# Editing a minibinder against a bacterial ligase

The target is bacterial UDP-N-acetylmuramoylalanyl-D-glutamate--2,6-diaminopimelate ligase.

Target sequence: MTELHKKSGKIPLRIDPKLHEALVEHADMEGRSLNNYLTKLLEEGLQPKTFEDRQFVGQVISGENFDLTSRLVKISGIYYRYLIDNATVANIAAQYVVIEANGNILTLRELK

Starting binder: SALRVIEAIERDFEGFRKYVKREGNSDLARFYNSQRQLFAEVLEEIAGLSEAEKEKFLFEQRDVLQTNFKSFVEILRAQ

This is the structural model for those sequences.
Amino acid sequence: MTELHKKSGKIPLRIDPKLHEALVEHADMEGRSLNNYLTKLLEEGLQPKTFEDRQFVGQVISGENFDLTSRLVKISGIYYRYLIDNATVANIAAQYVVIEANGNILTLRELK
Amino acid sequence: SALRVIEAIERDFEGFRKYVKREGNSDLARFYNSQRQLFAEVLEEIAGLSEAEKEKFLFEQRDVLQTNFKSFVEILRAQ
């Protein structure tokens, strides 16, 4: 059994005074407390773009890359699971744009 | 049997895991984790199938896994 740990949410932090001043000003410009603003920045920093976001999002792929039996799509030699947000059936004769990537799943949109 | 194929896949993953740890590349580590998740999902999806059907799907999944790692590494090395 993995140990169960709960963190308090209190983090002792020491930063460059000029950075501290900039953070206060940025928080104020947004109408946020310093703590709220820092929390926002940390949450954003924990969600880096994935390889798939950088490589595939925005690309157009041919429906010929579907493997309909396995329900996978192949892009750059890699098989991914997929969802199509504007159709219920994959059409091998159509083209698709990758609009989102999340783990092993690509969200595709059929081009008309 | 289905169990023997699962054991083979787990051996494949152990080899991949060692390679990923040696490389120290964060994209490769995330990709490894996504492939573990895909395998876990496949296991859930086939749970109600006969032994023969499970074995067939697991062989297919093993091929997918091997292809995916090979291709991903090739893309990283071409960067």

Every structure and binding effect here is a model's prediction, presumably a reasonable guess, and none has been measured.

## 1. V64K, N68H, F72Y

All three edits fall in the binder's third helix. V64 rests on target L72 and Y79, N68 lies against target I78 and Y79 while hydrogen-bonding to the Y79 backbone, and F72 covers target F51 and I78.

The variant ranks far worse, with no reliable pose. Adding charge and polar bulk to this greasy patch may be the trouble.

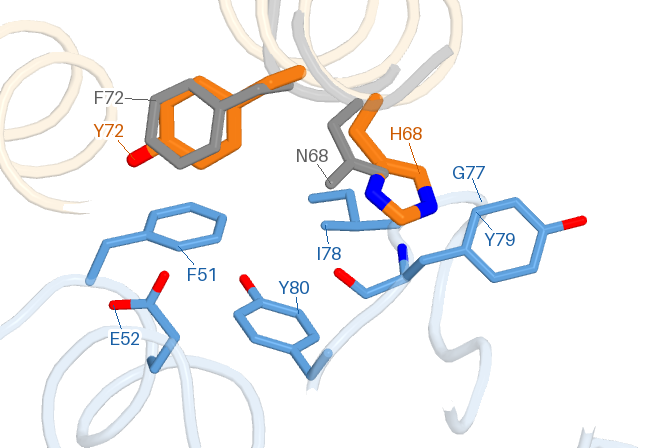
N68H and F72Y overlaid on the parent's pose near target F51, I78 and Y79, with old side chains gray, new ones orange and target residues blue. Only one of the repeated predictions is pictured each time, with dashes for its possible hydrogen bonds; the discussion ignores those that don't recur across predictions.

## 2. F31P, E41L, E45K, F72R

Binder F31 and F72 both touch target I78, while binder E41 and E45, in the second helix, form salt bridges with target R81.

The predicted effect is strongly negative, and the binder cannot be placed with confidence. Proline probably disrupts the helix, and R81 loses both acidic partners, one to a like charge.

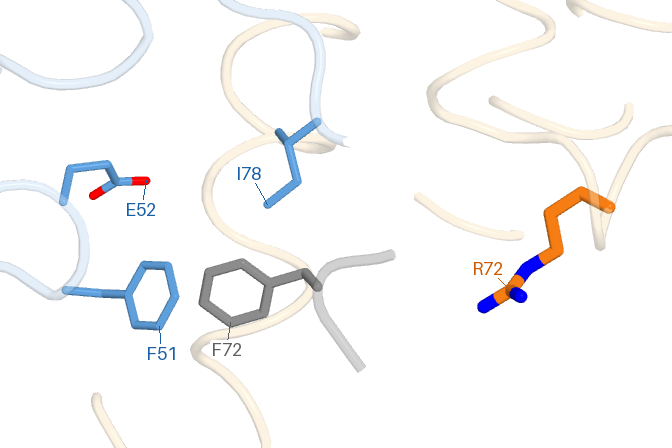
F72R overlaid on the parent's pose beside target F51, E52 and I78.

## 3. L38A, E41M, F72L, I75V

In the binder, L38 contacts target R81 and N104, E41 pairs with R81, and F72 and I75 share target F51 and I78.

This combination is predicted to bind much more weakly, and its position is uncertain. Shrinking three hydrophobic side chains while removing a salt bridge plausibly leaves too little grip.

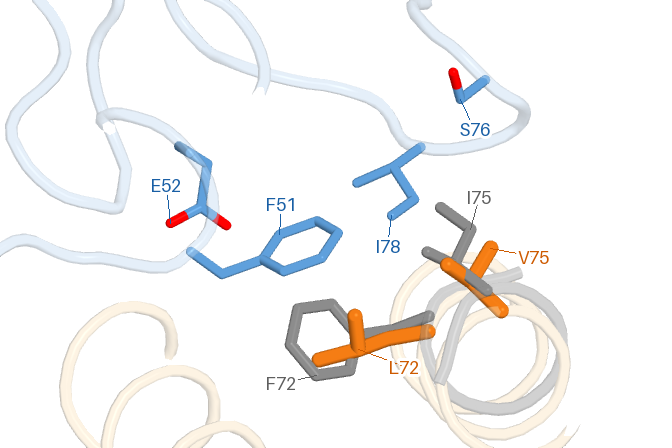
F72L and I75V near target F51 and I78.

## 4. F16Y, S26R, R30L, F72R

Binder F16, in the first helix, and S26 and R30, in the second, make no lasting target contact. F72 sits on target F51 and I78.

The design ranks better and becomes the parent sequence. Binder R26 and L30 now reach target P48, which may help by widening the interface, while Y16 stays uninvolved. R72 keeps both of phenylalanine's partners, presumably through its long carbon chain, so the loss in step 2 likely came from the accompanying edits.

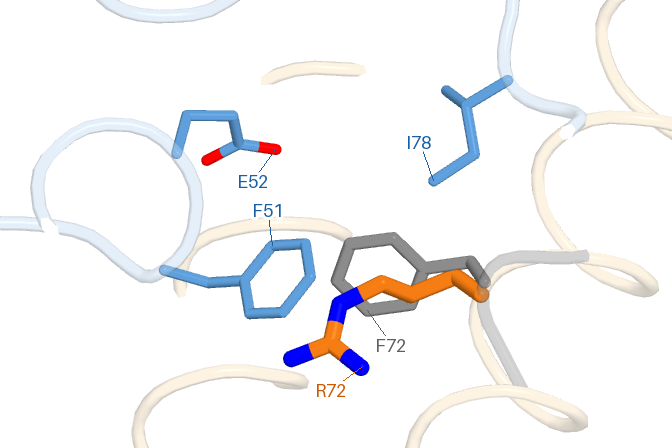
F72R beside target F51, E52 and I78.

## 5. L38F, Q61F

Binder L38 lies against target R81 and N104. Q61, in the third helix, has no regular partner on the target.

Together the edits are predicted to boost binding, and both enter the parent sequence. F38 keeps the same neighbors, and its flat ring may cover them more fully, while F61 makes no stable contact. Target N104 gains a hydrogen bond from binder E41 and loses its backbone bond with binder S34. Neither edit is tested alone.

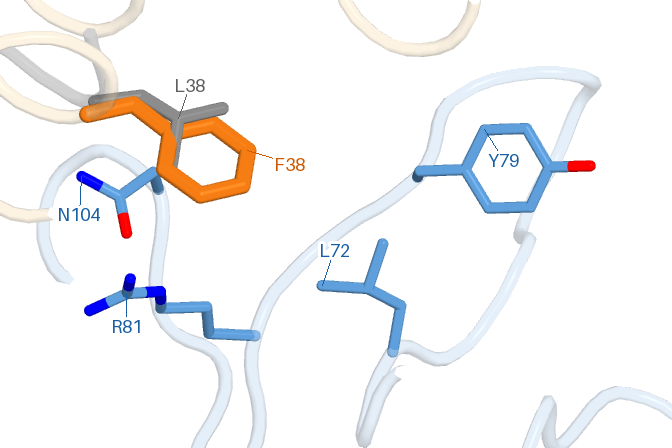
L38F among target Y79, R81 and N104.

## 6. L30I, Q37D, R72E

Binder L30 touches target P48, Q37 grazes target N104, and R72 lies across target F51 and I78.

Predicted binding is sharply diminished, and no dependable pose emerges. One suspect is glutamate at 72, which is shorter than arginine and would bring negative charge to a hydrophobic patch beside target E52.

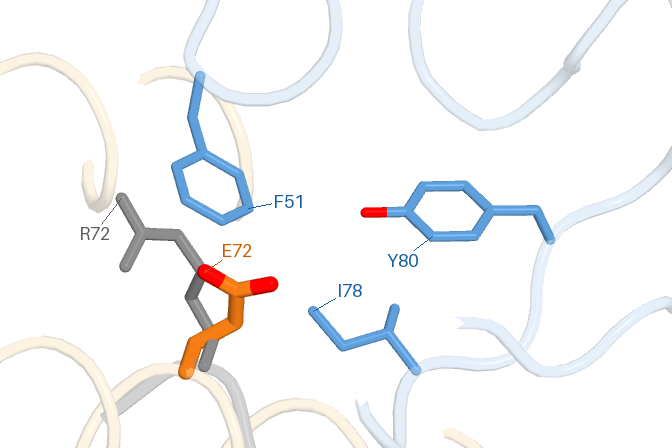
R72E overlaid on the parent's pose near target F51, I78 and Y80.

## 7. V64A, N68R

Binder V64 and N68 both lean on target Y79, with N68 also bonding to its backbone.

The pair ranks much worse and leaves the binder's placement unresolved. Alanine offers less surface than valine, and arginine is probably too long to reproduce asparagine's close hydrogen bond.

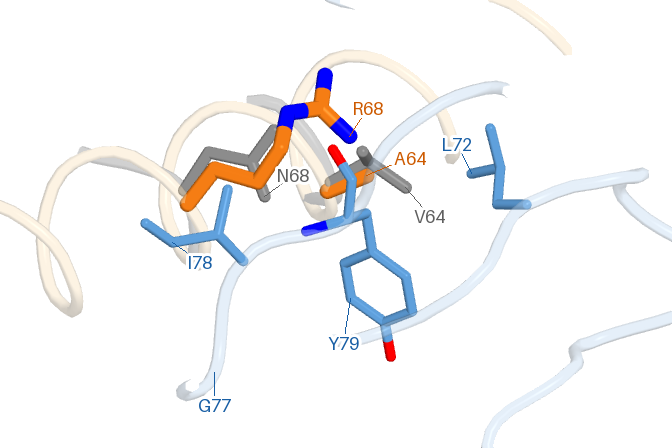
N68R and V64A overlaid on the parent's pose near target L72, I78 and Y79.

## 8. E14A, E41Q

Binder E14, in the first helix, has no consistent target contact. E41 makes a salt bridge with target R81 and a hydrogen bond with target N104.

The ranking is essentially unchanged, and the parent sequence stays. A14 remains uninvolved, and Q41 only brushes target R81 and I105. Binder Q35 picks up a hydrogen bond to N104, which may compensate, and E45 still supplies a charge for R81.

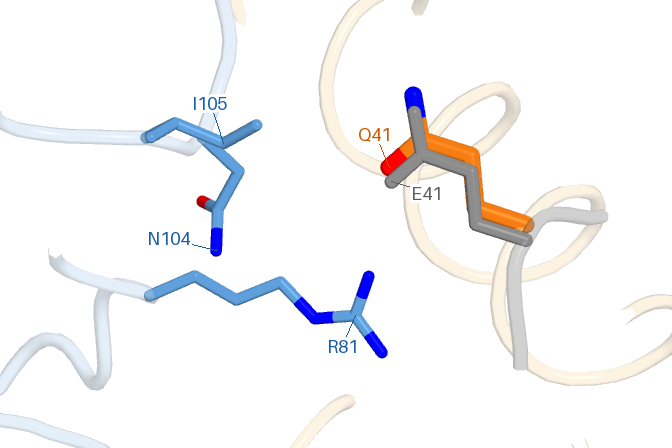
E41Q near target R81, N104 and I105.

## 9. R26E, D27N

Binder R26 rests on target P48. Next to it, D27 touches target F51 and forms a salt bridge with target R54.

The variant is predicted to bind far more weakly. E26 loses hold of P48, and N27 merely skims target K49, T50, F51 and R54. Asparagine has aspartate's shape without its charge, so the missing salt bridge is a likely cause, though the lost P48 contact may matter too.

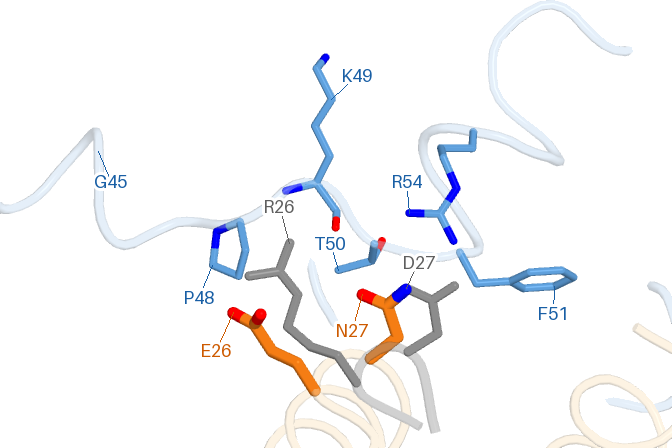
D27N and R26E near target P48, F51 and R54.

## 10. D27E, V42F, T67R, R72P

Binder D27 pairs with target R54, V42 lightly touches target R81, T67 sits on target Y79, and R72 covers target F51 and I78.

The predicted effect is heavily negative, with no trustworthy pose. Proline could break the third helix, and the other three edits all add bulk where there may be little room.

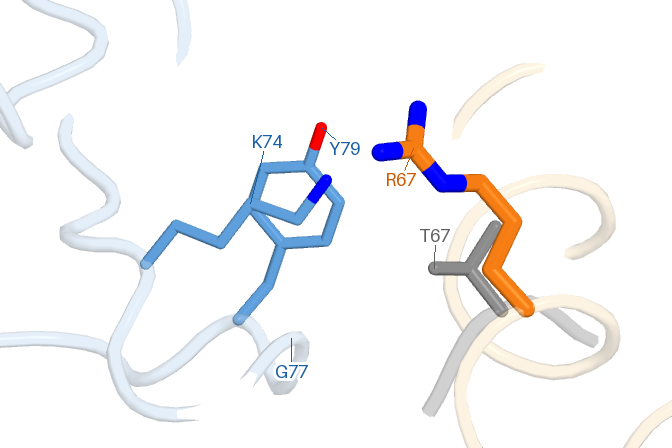
T67R overlaid on the parent's pose near target K74, G77 and Y79.

## 11. R26K, L30F, R72T

Binder R26 and L30 share target P48, and R72 spans target F51 and I78.

This set ranks far worse. K26 loses steady contact, F30 shifts to target T50, and T72 hardly reaches F51 and I78. Weakening the hold on two patches together probably explains the drop.

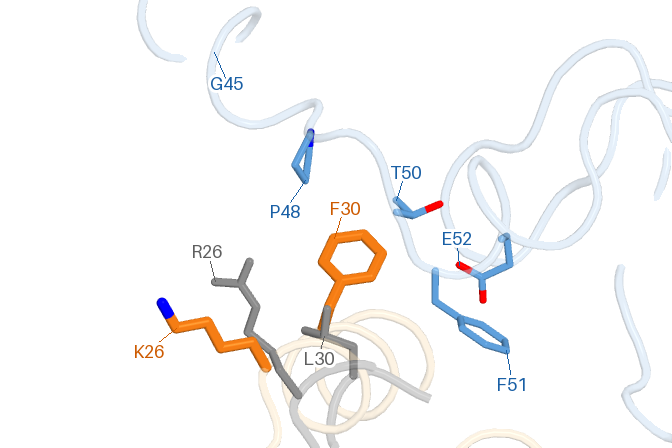
L30F and R26K near target P48, T50 and F51.

## 12. R26M, V42R, I75V

In the binder, R26 meets target P48, V42 sits at the fringe of target R81, and I75 presses on target F51.

The edits are predicted to diminish binding greatly, and the complex has no clear arrangement. Arginine at 42 could repel R81, while valine at 75 has less reach toward F51.

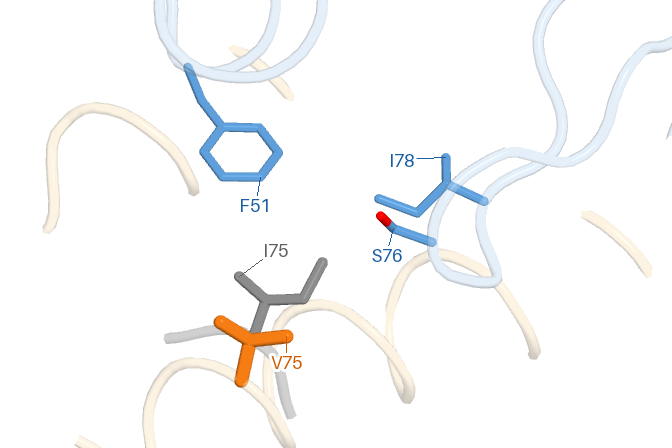
I75V overlaid on the parent's pose near target F51, S76 and I78.

## 13. L30R, N33D, E41Q

Binder L30 contacts target P48, N33 has no steady partner, and E41 bonds with target R81 and N104.

The predicted effect is about neutral, so the parent sequence is kept. R30 hydrogen-bonds to the P48 backbone, and D33 makes no lasting contact. Q41 hydrogen-bonds to R81, and binder Q35 again bonds to N104. These substitute bonds may offset what is lost.

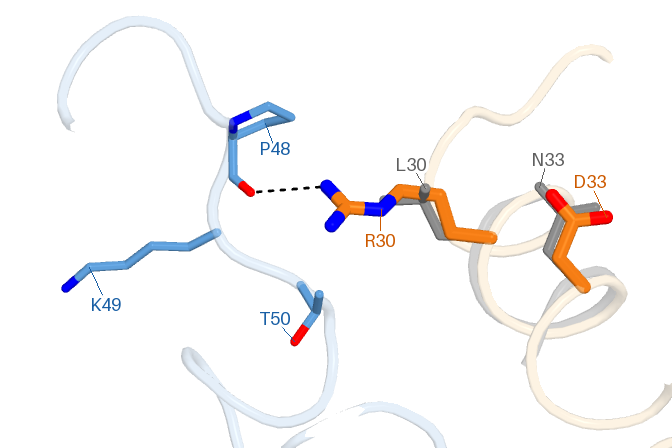
L30R and N33D near target P48, K49 and T50.

## 14. E45Q, R72T

Binder E45 holds a salt bridge with target R81, and R72 lies on target F51 and I78.

Much weaker binding is predicted. Q45 and T72 keep only glancing contact with those partners, and binder I75 settling onto I78 does not make up for it. Threonine again looks too short, although the lost salt bridge may share the blame.

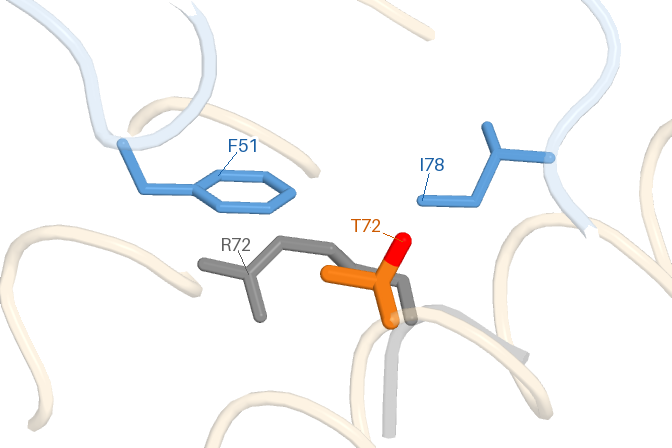
R72T beside target F51 and I78.

## 15. E41N, N68I, S71Y, R72I

Binder N68 and S71 hydrogen-bond to the backbone of target Y79 and G77, respectively. E41 engages target R81 and N104, and R72 covers target F51 and I78.

The variant ranks far worse and has no convincing pose. Isoleucine's side chain cannot make the bond at 68, and tyrosine is probably too large for serine's place against G77.

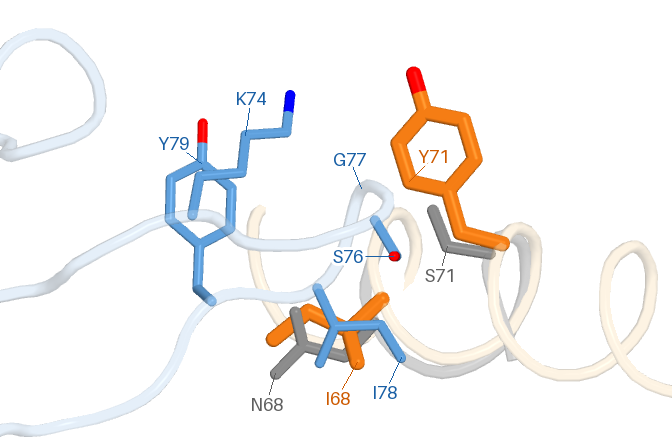
N68I and S71Y overlaid on the parent's pose near target G77, I78 and Y79.

## 16. K18R, N33D, Q37E

Binder K18, in the first helix, and N33, in the second, have no regular target contacts. Q37 just brushes target N104.

The design is predicted to bind more tightly and becomes the parent sequence. R18 and D33 still lack steady partners, and E37 only grazes N104, so the contacts do not explain the gain.

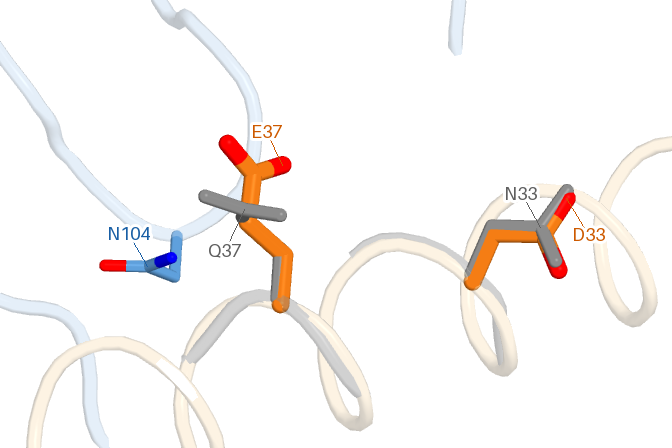
Q37E and N33D near target N104.

## What this target wants

The best design combines the edits of steps 4, 5 and 16. It ranks far better than the start, and its predicted interface is confident.

Best binder: SALRVIEAIERDFEGYRRYVKREGNRDLALFYDSQREFFAEVLEEIAGLSEAEKEKFLFEFRDVLQTNFKSRVEILRAQ

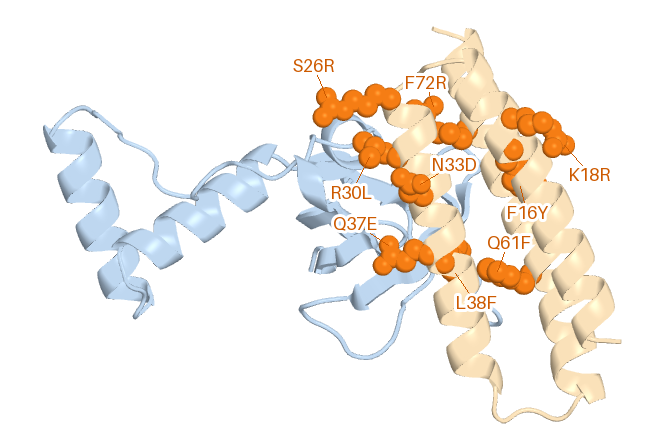
The final complex, with the target pale blue, the binder pale orange and side chains that differ from the start as orange spheres.

Because the edits come in groups, preferences at single positions are inferences. The predictions favor covering target F51 and I78 with binder F31, I75 and a large side chain at 72, where arginine and phenylalanine both fit. Along target G77 to Y79, they favor compact V64 and T67, with small polar N68 and S71 bonding to the backbone.

The target's arginines appear to want acids: binder D27 for R54 and E45 for R81. Position 41 accepts glutamate or glutamine. Binder F38 suits target R81 and N104, and R26 reaches target P48, while position 30 tolerates leucine or arginine.

The predictions argue against prolines within the contacting helices, positive charge facing target R81, bulky replacements at binder 68 and 71, and short side chains at 72.